# Mutating a nanobody against a 2Fe-2S ferredoxin-type protein

The target is a 2Fe-2S ferredoxin-type domain-containing protein from Pseudobdellovibrionaceae.

Target sequence: MVSSKRLQIKGFFSALEITAGDNLLDTLNANNVGIYQSCGANGSCTTCRVFILKGLENCSPRTEIEAERADERGFEDNERLACQTQVFGDIEIEIVNLEIE

Starting nanobody, numbered sequentially along its chain: QVQLVESGGGLVQAGGSLTLSCVASGRTSNIYQRGWFRQAPGKEREFVAAIDSSGRYRNYADSVKGRFTISRDDAKNTVYLQMNSLKPEETAVYYCAAIELEREGPSSPVTYYWGQGTQVTVSS

Structure prediction before any mutation:
Amino acid sequence: MVSSKRLQIKGFFSALEITAGDNLLDTLNANNVGIYQSCGANGSCTTCRVFILKGLENCSPRTEIEAERADERGFEDNERLACQTQVFGDIEIEIVNLEIE
Amino acid sequence: QVQLVESGGGLVQAGGSLTLSCVASGRTSNIYQRGWFRQAPGKEREFVAAIDSSGRYRNYADSVKGRFTISRDDAKNTVYLQMNSLKPEETAVYYCAAIELEREGPSSPVTYYWGQGTQVTVSS
């Protein structure tokens, strides 16, 4: 199956494929990337935080719930909740709470 | 420091199989990903396969999907690359690699470690 967009993760040897419009957290989970997520992808927590290092313009705008969390916690402009982010082009990200054994 | 040592390389006929091993020693507690790269003469080093510390994340270059399998044995601190249905164009030096992550938030440094390589030669 050929994906149309590239998802690079800092610290990963190779990029993942993502389809335009797909949810970032769903894509990470589908590829078994170990990202902590405590709230079931509803935006009520910040454990699925990522930084968009390249390609922020290719990400959906923050949802209302995400914007509330971002204001409360003082997120940087490129700091997103993966569960609230759709991706429409190539991006490079850094996962804040990467699961490591 | 982390040291990586490959073994299992050699000469094999096209269509054959070979298993590479990579033993890690030293401070391995912060190693997040381990993987395999290869470099044919006159070419750039290319990604082959990766596995994360949990063993759940596994990724492969498109050219090897379905034929190569990466796995790990944590008791032996060893990562394996099972190579089936080998083709002559897969003749290369295969390098074991590891990524160390220091968990310090979004700017955490990433350190790469490389083995010395093991030659795989696939005869036609």

All structures and effects on binding here are a computational model's presumably sensible estimates, and none has been measured.

## The binder's loops around target Phe12 and Phe13

What does p.Gln33Arg, in the binder's CDR1, do to the starting design?

The predicted effect is strongly negative. Gln33 lies against target Phe12 and Phe13 and hydrogen-bonds to the Phe13 backbone. With arginine, the binder cannot be placed reliably. A longer, charged side chain probably fits poorly beside these rings. The starting design remains the running best.

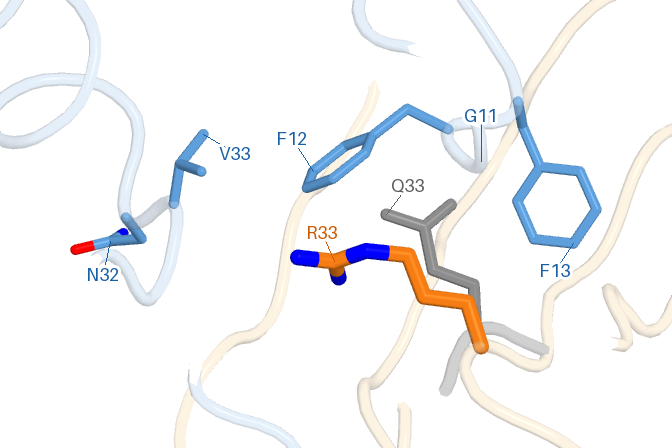
Binder mutation p.Gln33Arg, with the old side chain gray, the new one orange, and target residues including Phe12 and Phe13 blue. The close-ups each come from a single predicted structure, whose polar contacts are dashed; the text goes by what most predictions agree on, which may be fewer bonds.

How does p.Tyr57Ile/p.Pro106Tyr, spanning CDR2 and CDR3, compare with the running best?

It has a strongly negative predicted effect and is discarded. Tyr57 covers a hydrophobic patch of target Phe12, Leu16 and Val33, while binder Pro106 meets target Phe51. The new design has no dependable pose. Isoleucine may cover the patch less well, or losing proline may loosen CDR3, but the two cannot be separated.

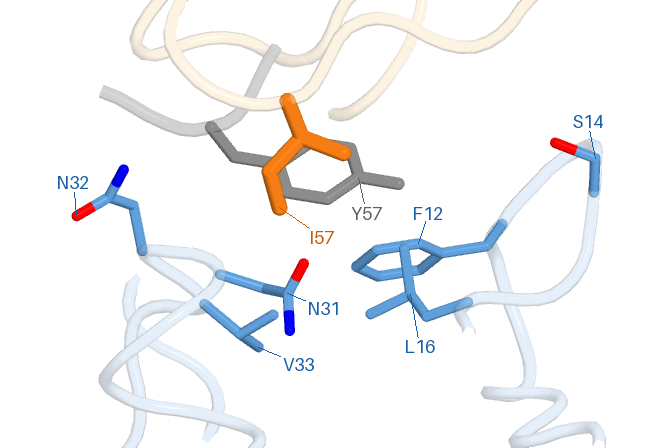
Binder mutation p.Tyr57Ile beside target Phe12, Leu16 and Val33.

What follows from p.Tyr57Val/p.Ser107Val, in the same two loops?

The effect is predicted to be negative, so neither mutation is kept. Binder Ser107 only grazes target Lys10 and Glu94, whereas Tyr57 rests on the hydrophobic patch. Valine may be too short to stand in for that ring, although the second mutation and an uncertain pose leave the cause open.

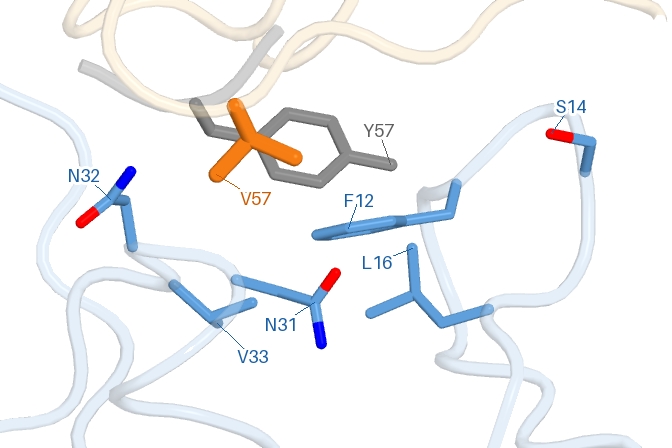
Binder mutation p.Tyr57Val with target Phe12, Leu16 and Val33.

How does the design respond to p.Val110Ile in CDR3?

The predicted effect is neutral. Val110 contacts target Lys10 and Gly11, and isoleucine retains only Lys10. Elsewhere, binder Tyr57 gains contact with target Asn32, while binder Arg103 loses target Ile100. The extra carbon seems to bring no net benefit, and valine stays.

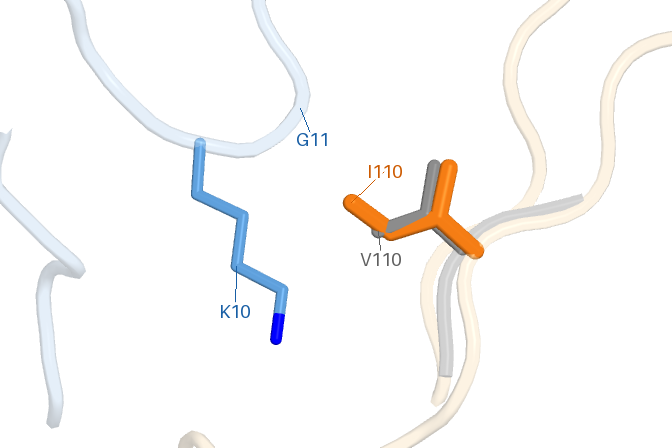
Binder mutation p.Val110Ile next to target Lys10 and Gly11.

What happens when p.Tyr32Val/p.Arg56Tyr/p.Ala98Val/p.Ile99Gln alters all three CDRs?

A large negative effect is predicted, and the set is dropped. Binder Tyr32 touches target Phe12, Leu98 and Ile100. Binder Arg56 forms a salt bridge with target Glu99, and its backbone hydrogen-bonds to target Asn32. In CDR3, Ala98 brushes target Phe13 and Ile99 lies along target Gly11 to Phe13. No reliable pose emerges, plausibly because hydrophobic cover and a charge pair disappear together.

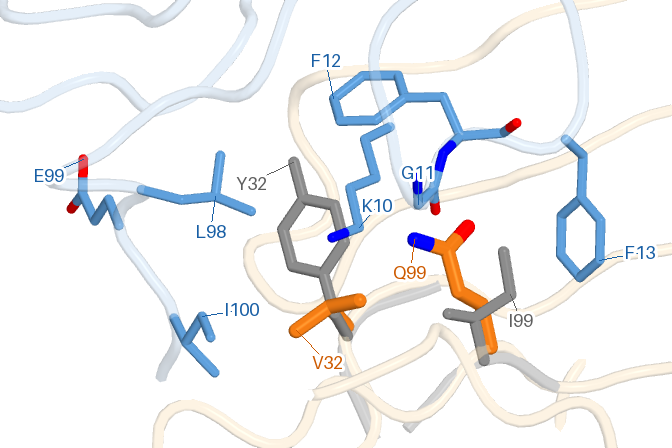
Binder mutations p.Tyr32Val/p.Ile99Gln, laid onto the earlier pose, with target Phe12, Phe13, Leu98 and Ile100.

What is the result of p.Gly35Pro/p.Tyr57Asn, in CDR1 and CDR2?

The predicted effect is strongly negative, leaving the running best unchanged. Binder Gly35 sits just within reach of target Phe13, and proline could distort the backbone there. Asparagine at 57 would offer a small polar group to the target's hydrophobic patch. Either might explain why the binder's placement becomes uncertain.

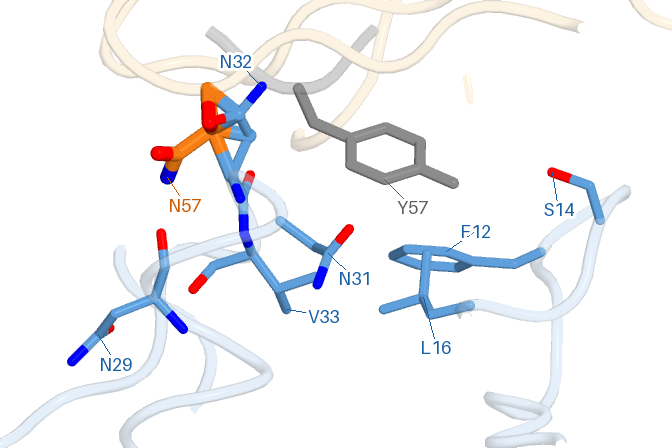
Binder mutation p.Tyr57Asn near target Phe12, Leu16 and Val33.

What does p.Gly105Ser do in CDR3?

Its predicted effect is negligible. Gly105 skims target Glu94, and serine adds only a faint contact with target Lys10. A small side chain seems to fit here without engaging the target much, so glycine remains.

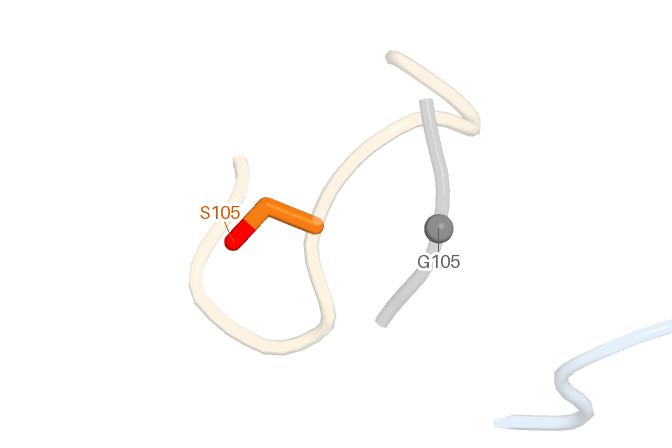
Binder mutation p.Gly105Ser, with no target residue close enough to draw.

How does p.Tyr57Phe, in CDR2, fare?

The predicted effect is positive, and this design becomes the running best. Phenylalanine meets the same target residues as tyrosine: Phe12, Leu16 and Val33. The contacts alone therefore do not explain the gain. A reasonable inference is that this nonpolar patch prefers a ring without a hydroxyl, which also fits the poor showing of the designs with isoleucine, valine or asparagine here.

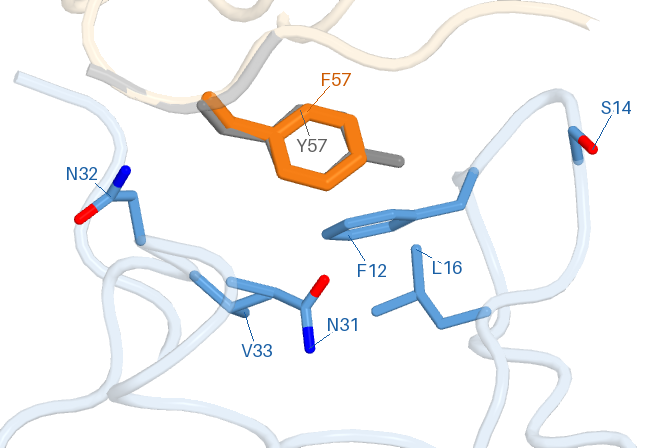
Binder mutation p.Tyr57Phe against target Phe12, Leu16 and Val33.

With Phe57 carried forward, what comes of p.Gly35Arg/p.Ser53Ala, in CDR1 and CDR2?

The pair's predicted effect is strongly negative, and it is set aside. Both original residues make only light contact, Gly35 with target Phe13 and Ser53 with target Ile100 and Glu101. The new pose is unreliable. Arginine may crowd the space around Phe13, though a cost from alanine cannot be excluded.

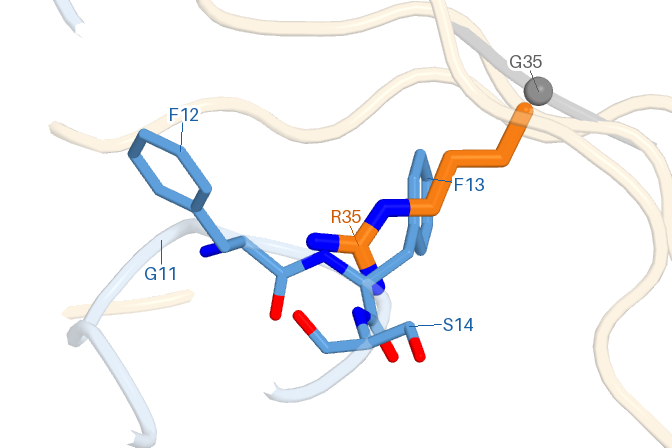
Binder mutation p.Gly35Arg, laid onto the earlier pose, with target Gly11 to Ser14.

What does p.Gln33Ile do in CDR1?

The predicted effect is roughly neutral. Glutamine's contacts with target Phe12 and Phe13 vanish, including the hydrogen bond, and the binder adopts a different pose in which Ile33 lightly touches target Ser60 and Phe88. The tie therefore does not show that isoleucine suits the original site. Gln33 is retained.

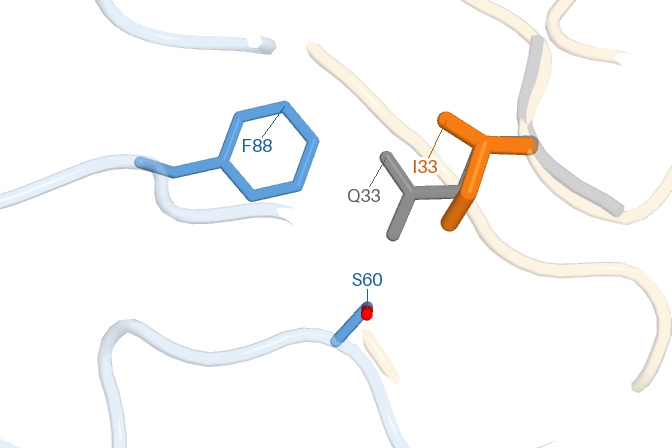
Binder mutation p.Gln33Ile, with the old binder laid onto the new pose, near target Ser60 and Phe88.

How does the CDR3 pair p.Ile99Thr/p.Pro106Asp compare?

Essentially no change is predicted, and the pair is not adopted. Threonine keeps isoleucine's contacts with target Gly11 and Phe13, loses Phe12, and hydrogen-bonds to the Gly11 backbone. Position 106 trades target Phe51 for a slight touch on Glu94. Binder Leu101 and Val110 gain contact with target Lys10 and Gly11, respectively, so gains and losses may cancel.

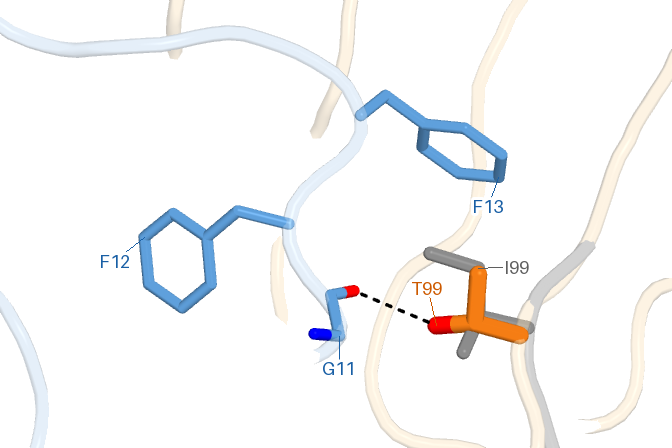
Binder mutation p.Ile99Thr alongside target Gly11, Phe12 and Phe13.

## The target's C-terminal tail and its Lys10 to Ala15 loop

What is the effect of p.Ser53Tyr/p.Ser108Tyr, in CDR2 and CDR3?

It is predicted to be positive, and both mutations join the running best. Where Ser53 hardly reaches the target's tail, Tyr53 lies along Glu99, Ile100 and Glu101 and hydrogen-bonds to the Glu101 backbone. The binder backbone at 108 keeps its hydrogen bond to target Lys10 but loses that to Glu94, which binder Ser107 now engages. The longer reach at 53 is a plausible explanation, but neither tyrosine is tested alone.

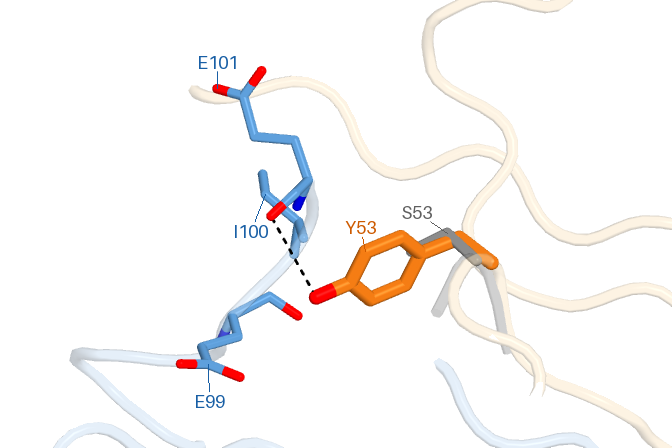
Binder mutation p.Ser53Tyr beside target Glu99, Ile100 and Glu101.

How does this design respond to p.Arg34Asn/p.Val110Gln, in CDR1 and CDR3?

A negative effect is predicted, so both are left behind. Position 34 has only marginal contact with target Phe13, before and after. Gln110 still meets target Lys10, but replaces valine's packing against Gly11 with a hydrogen bond to its backbone. These modest shifts do not clearly explain the loss.

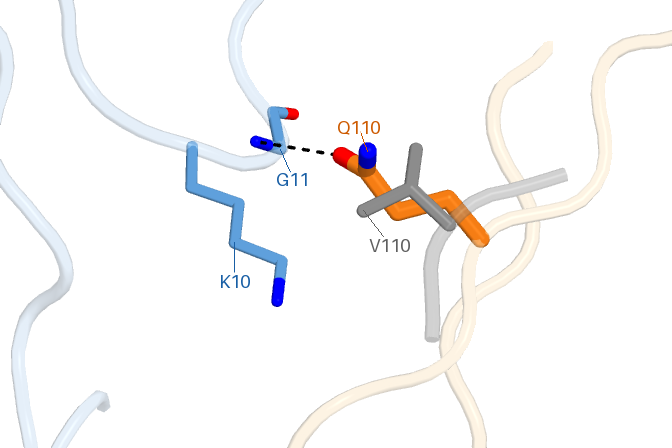
Binder mutation p.Val110Gln with target Lys10 and Gly11.

What about p.Asn59Gln/p.Ala97Met, in CDR2 and CDR3?

Here the predicted effect is strongly negative, and the running best stands. Asn59 hydrogen-bonds to target Ser14, while glutamine rests against Ser14 and bonds to the backbones of Ser14 and Ala15. Met97 touches target Phe13 as alanine does, but binder Tyr112 loses its contact with that ring. This suggests that methionine crowds the pocket holding Phe13.

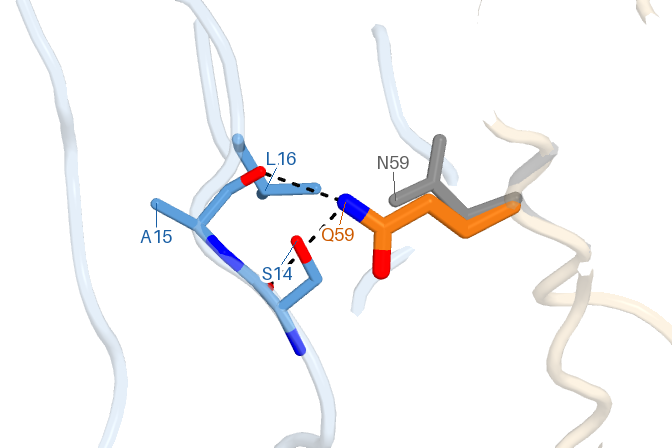
Binder mutation p.Asn59Gln near target Ser14, Ala15 and Leu16.

What does p.Asn59Gln do by itself?

Alone, it has a neutral predicted effect and is not kept. Glutamine exchanges the hydrogen bond to target Ser14 for packing there and a bond to the Ala15 backbone, while binder Ala50 loses contact with target Phe13. Because this is tolerated, the previous design's large loss points to p.Ala97Met, at least alongside Gln59.

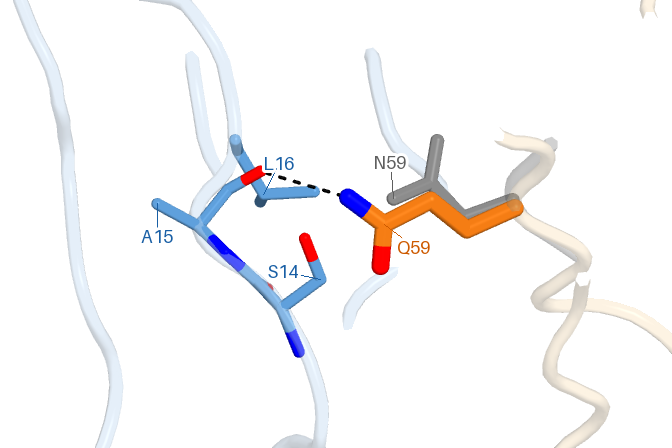
Binder mutation p.Asn59Gln with target Ser14 to Leu16.

How does p.Asn30Gly/p.Tyr32Phe/p.Asn59Gln/p.Gly105Tyr, spread over all three CDRs, fare?

The combined predicted effect is positive, and all four mutations are carried forward. Position 30 has no lasting target contact in either form. Phe32 keeps tyrosine's contacts with target Phe12, Leu98 and Ile100 and adds Gly11. Gln59 behaves as it does alone, and Tyr105 brushes target Arg49 and Val96, where glycine has no regular partner.

Binder Tyr108 also gains contact with target Leu98 and a hydrogen bond to the Lys10 backbone. Better nonpolar cover of the target's loop and tail may be responsible, but no single mutation can take the credit.

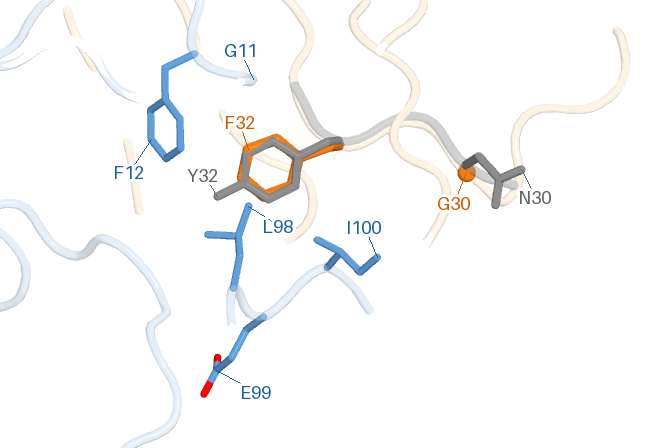
Binder mutations p.Asn30Gly/p.Tyr32Phe with target Gly11, Phe12, Leu98 and Ile100.

## The three CDRs across the target's loop and tail

What follows from p.Gln33Thr/p.Tyr53His/p.Phe57Gln/p.Tyr112Ile?

The predicted effect is negative and large, and none is kept. In the running best, Gln33 and CDR3's Tyr112 both hold target Phe13, binder Tyr53 lines the tail, and binder Phe57 covers the hydrophobic patch. The mutated binder has no trustworthy pose. Smaller or more polar side chains probably undermine several of these contacts at once.

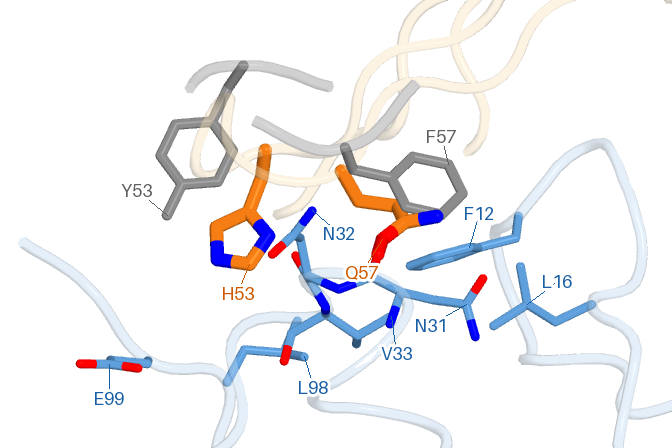
Binder mutations p.Tyr53His/p.Phe57Gln with target Phe12, Leu16, Val33 and Glu99.

How does p.Gln33Val/p.Leu101Tyr/p.Arg103Tyr/p.Tyr108Gln, in CDR1 and CDR3, compare?

A strongly negative predicted effect rules this design out. Binder Leu101 only skirts target Gly11, Leu98 and Ile100, but Arg103 hydrogen-bonds to the Leu98 backbone and leans on Ile100. Binder Tyr108 spreads over target Lys10, Glu94, Ile95 and Leu98, with hydrogen bonds to the Lys10 and Ile95 backbones. Glutamine lacks that broad ring, and valine cannot supply Gln33's side-chain hydrogen bond. The new pose is too uncertain to show which losses matter.

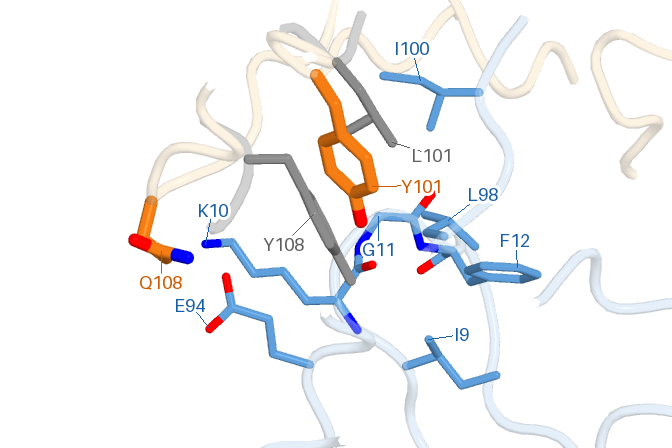
Binder mutations p.Leu101Tyr/p.Tyr108Gln, laid onto the earlier pose, with target Lys10, Glu94, Leu98 and Ile100.

What does p.Pro109Glu do in CDR3?

Its predicted effect is positive, making this the running best. Neither proline nor glutamate keeps steady contact with the target. However, binder Leu101 now settles against target Ile100, and binder Val110 against target Gly11. The benefit is probably indirect, perhaps because removing proline's backbone constraint lets the loop adjust.

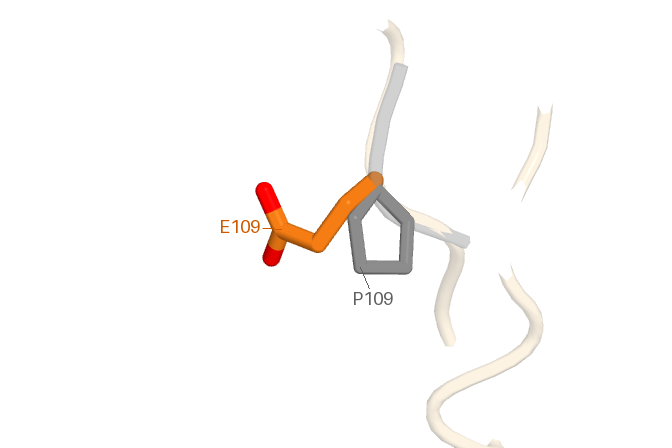
Binder mutation p.Pro109Glu, with no target residue near enough to be shown.

## The whole interface

The best design overall carries p.Asn30Gly/p.Tyr32Phe/p.Ser53Tyr/p.Tyr57Phe/p.Asn59Gln/p.Gly105Tyr/p.Ser108Tyr/p.Pro109Glu. Relative to the start, the predicted effect is strongly positive, and the interface is modelled with confidence.

Final sequence: QVQLVESGGGLVQAGGSLTLSCVASGRTSGIFQRGWFRQAPGKEREFVAAIDYSGRFRQYADSVKGRFTISRDDAKNTVYLQMNSLKPEETAVYYCAAIELEREYPSYEVTYYWGQGTQVTVSS

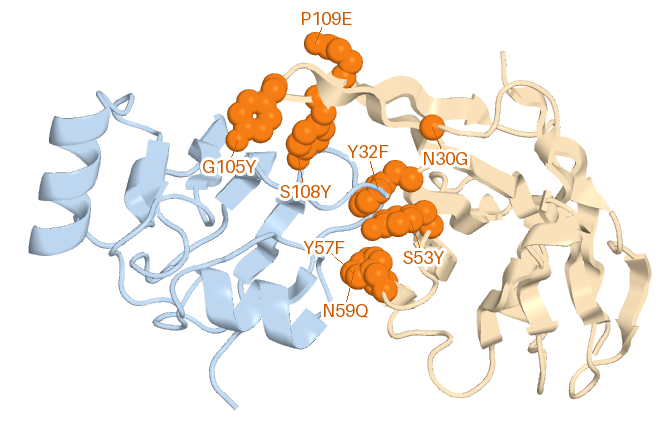
The final complex, with the target pale blue, the binder pale orange, and side chains that differ from the start as orange spheres.

The predictions favor a binder that surrounds target Phe13, here using Gln33, Ala97, Ile99, Tyr112 and the framework's Phe37 and Phe47. A small side chain appears to suit position 97, and glutamine at 33 supplies a hydrogen bond to the target backbone. Around target Phe12, they favor phenylalanine at binder position 57 and, on less direct evidence, at 32.

Along the target's C-terminal stretch, the favored design places tyrosines at 53, 105 and 108, each introduced alongside other mutations. It retains binder Arg56 opposite target Glu99 and binder Arg103 against the tail's backbone. In CDR3, glutamate is preferred to proline at 109, and either valine or isoleucine serves at 110.

The predictions disfavor arginine at binder position 33 and methionine at 97. Designs that replace Gly35 with proline or arginine, or remove the ring at 57, also fare poorly, though always with other mutations present. An added hydrogen bond is no assurance of improvement, since the designs that gain one at 99 or 110 do no better than those with nonpolar side chains there.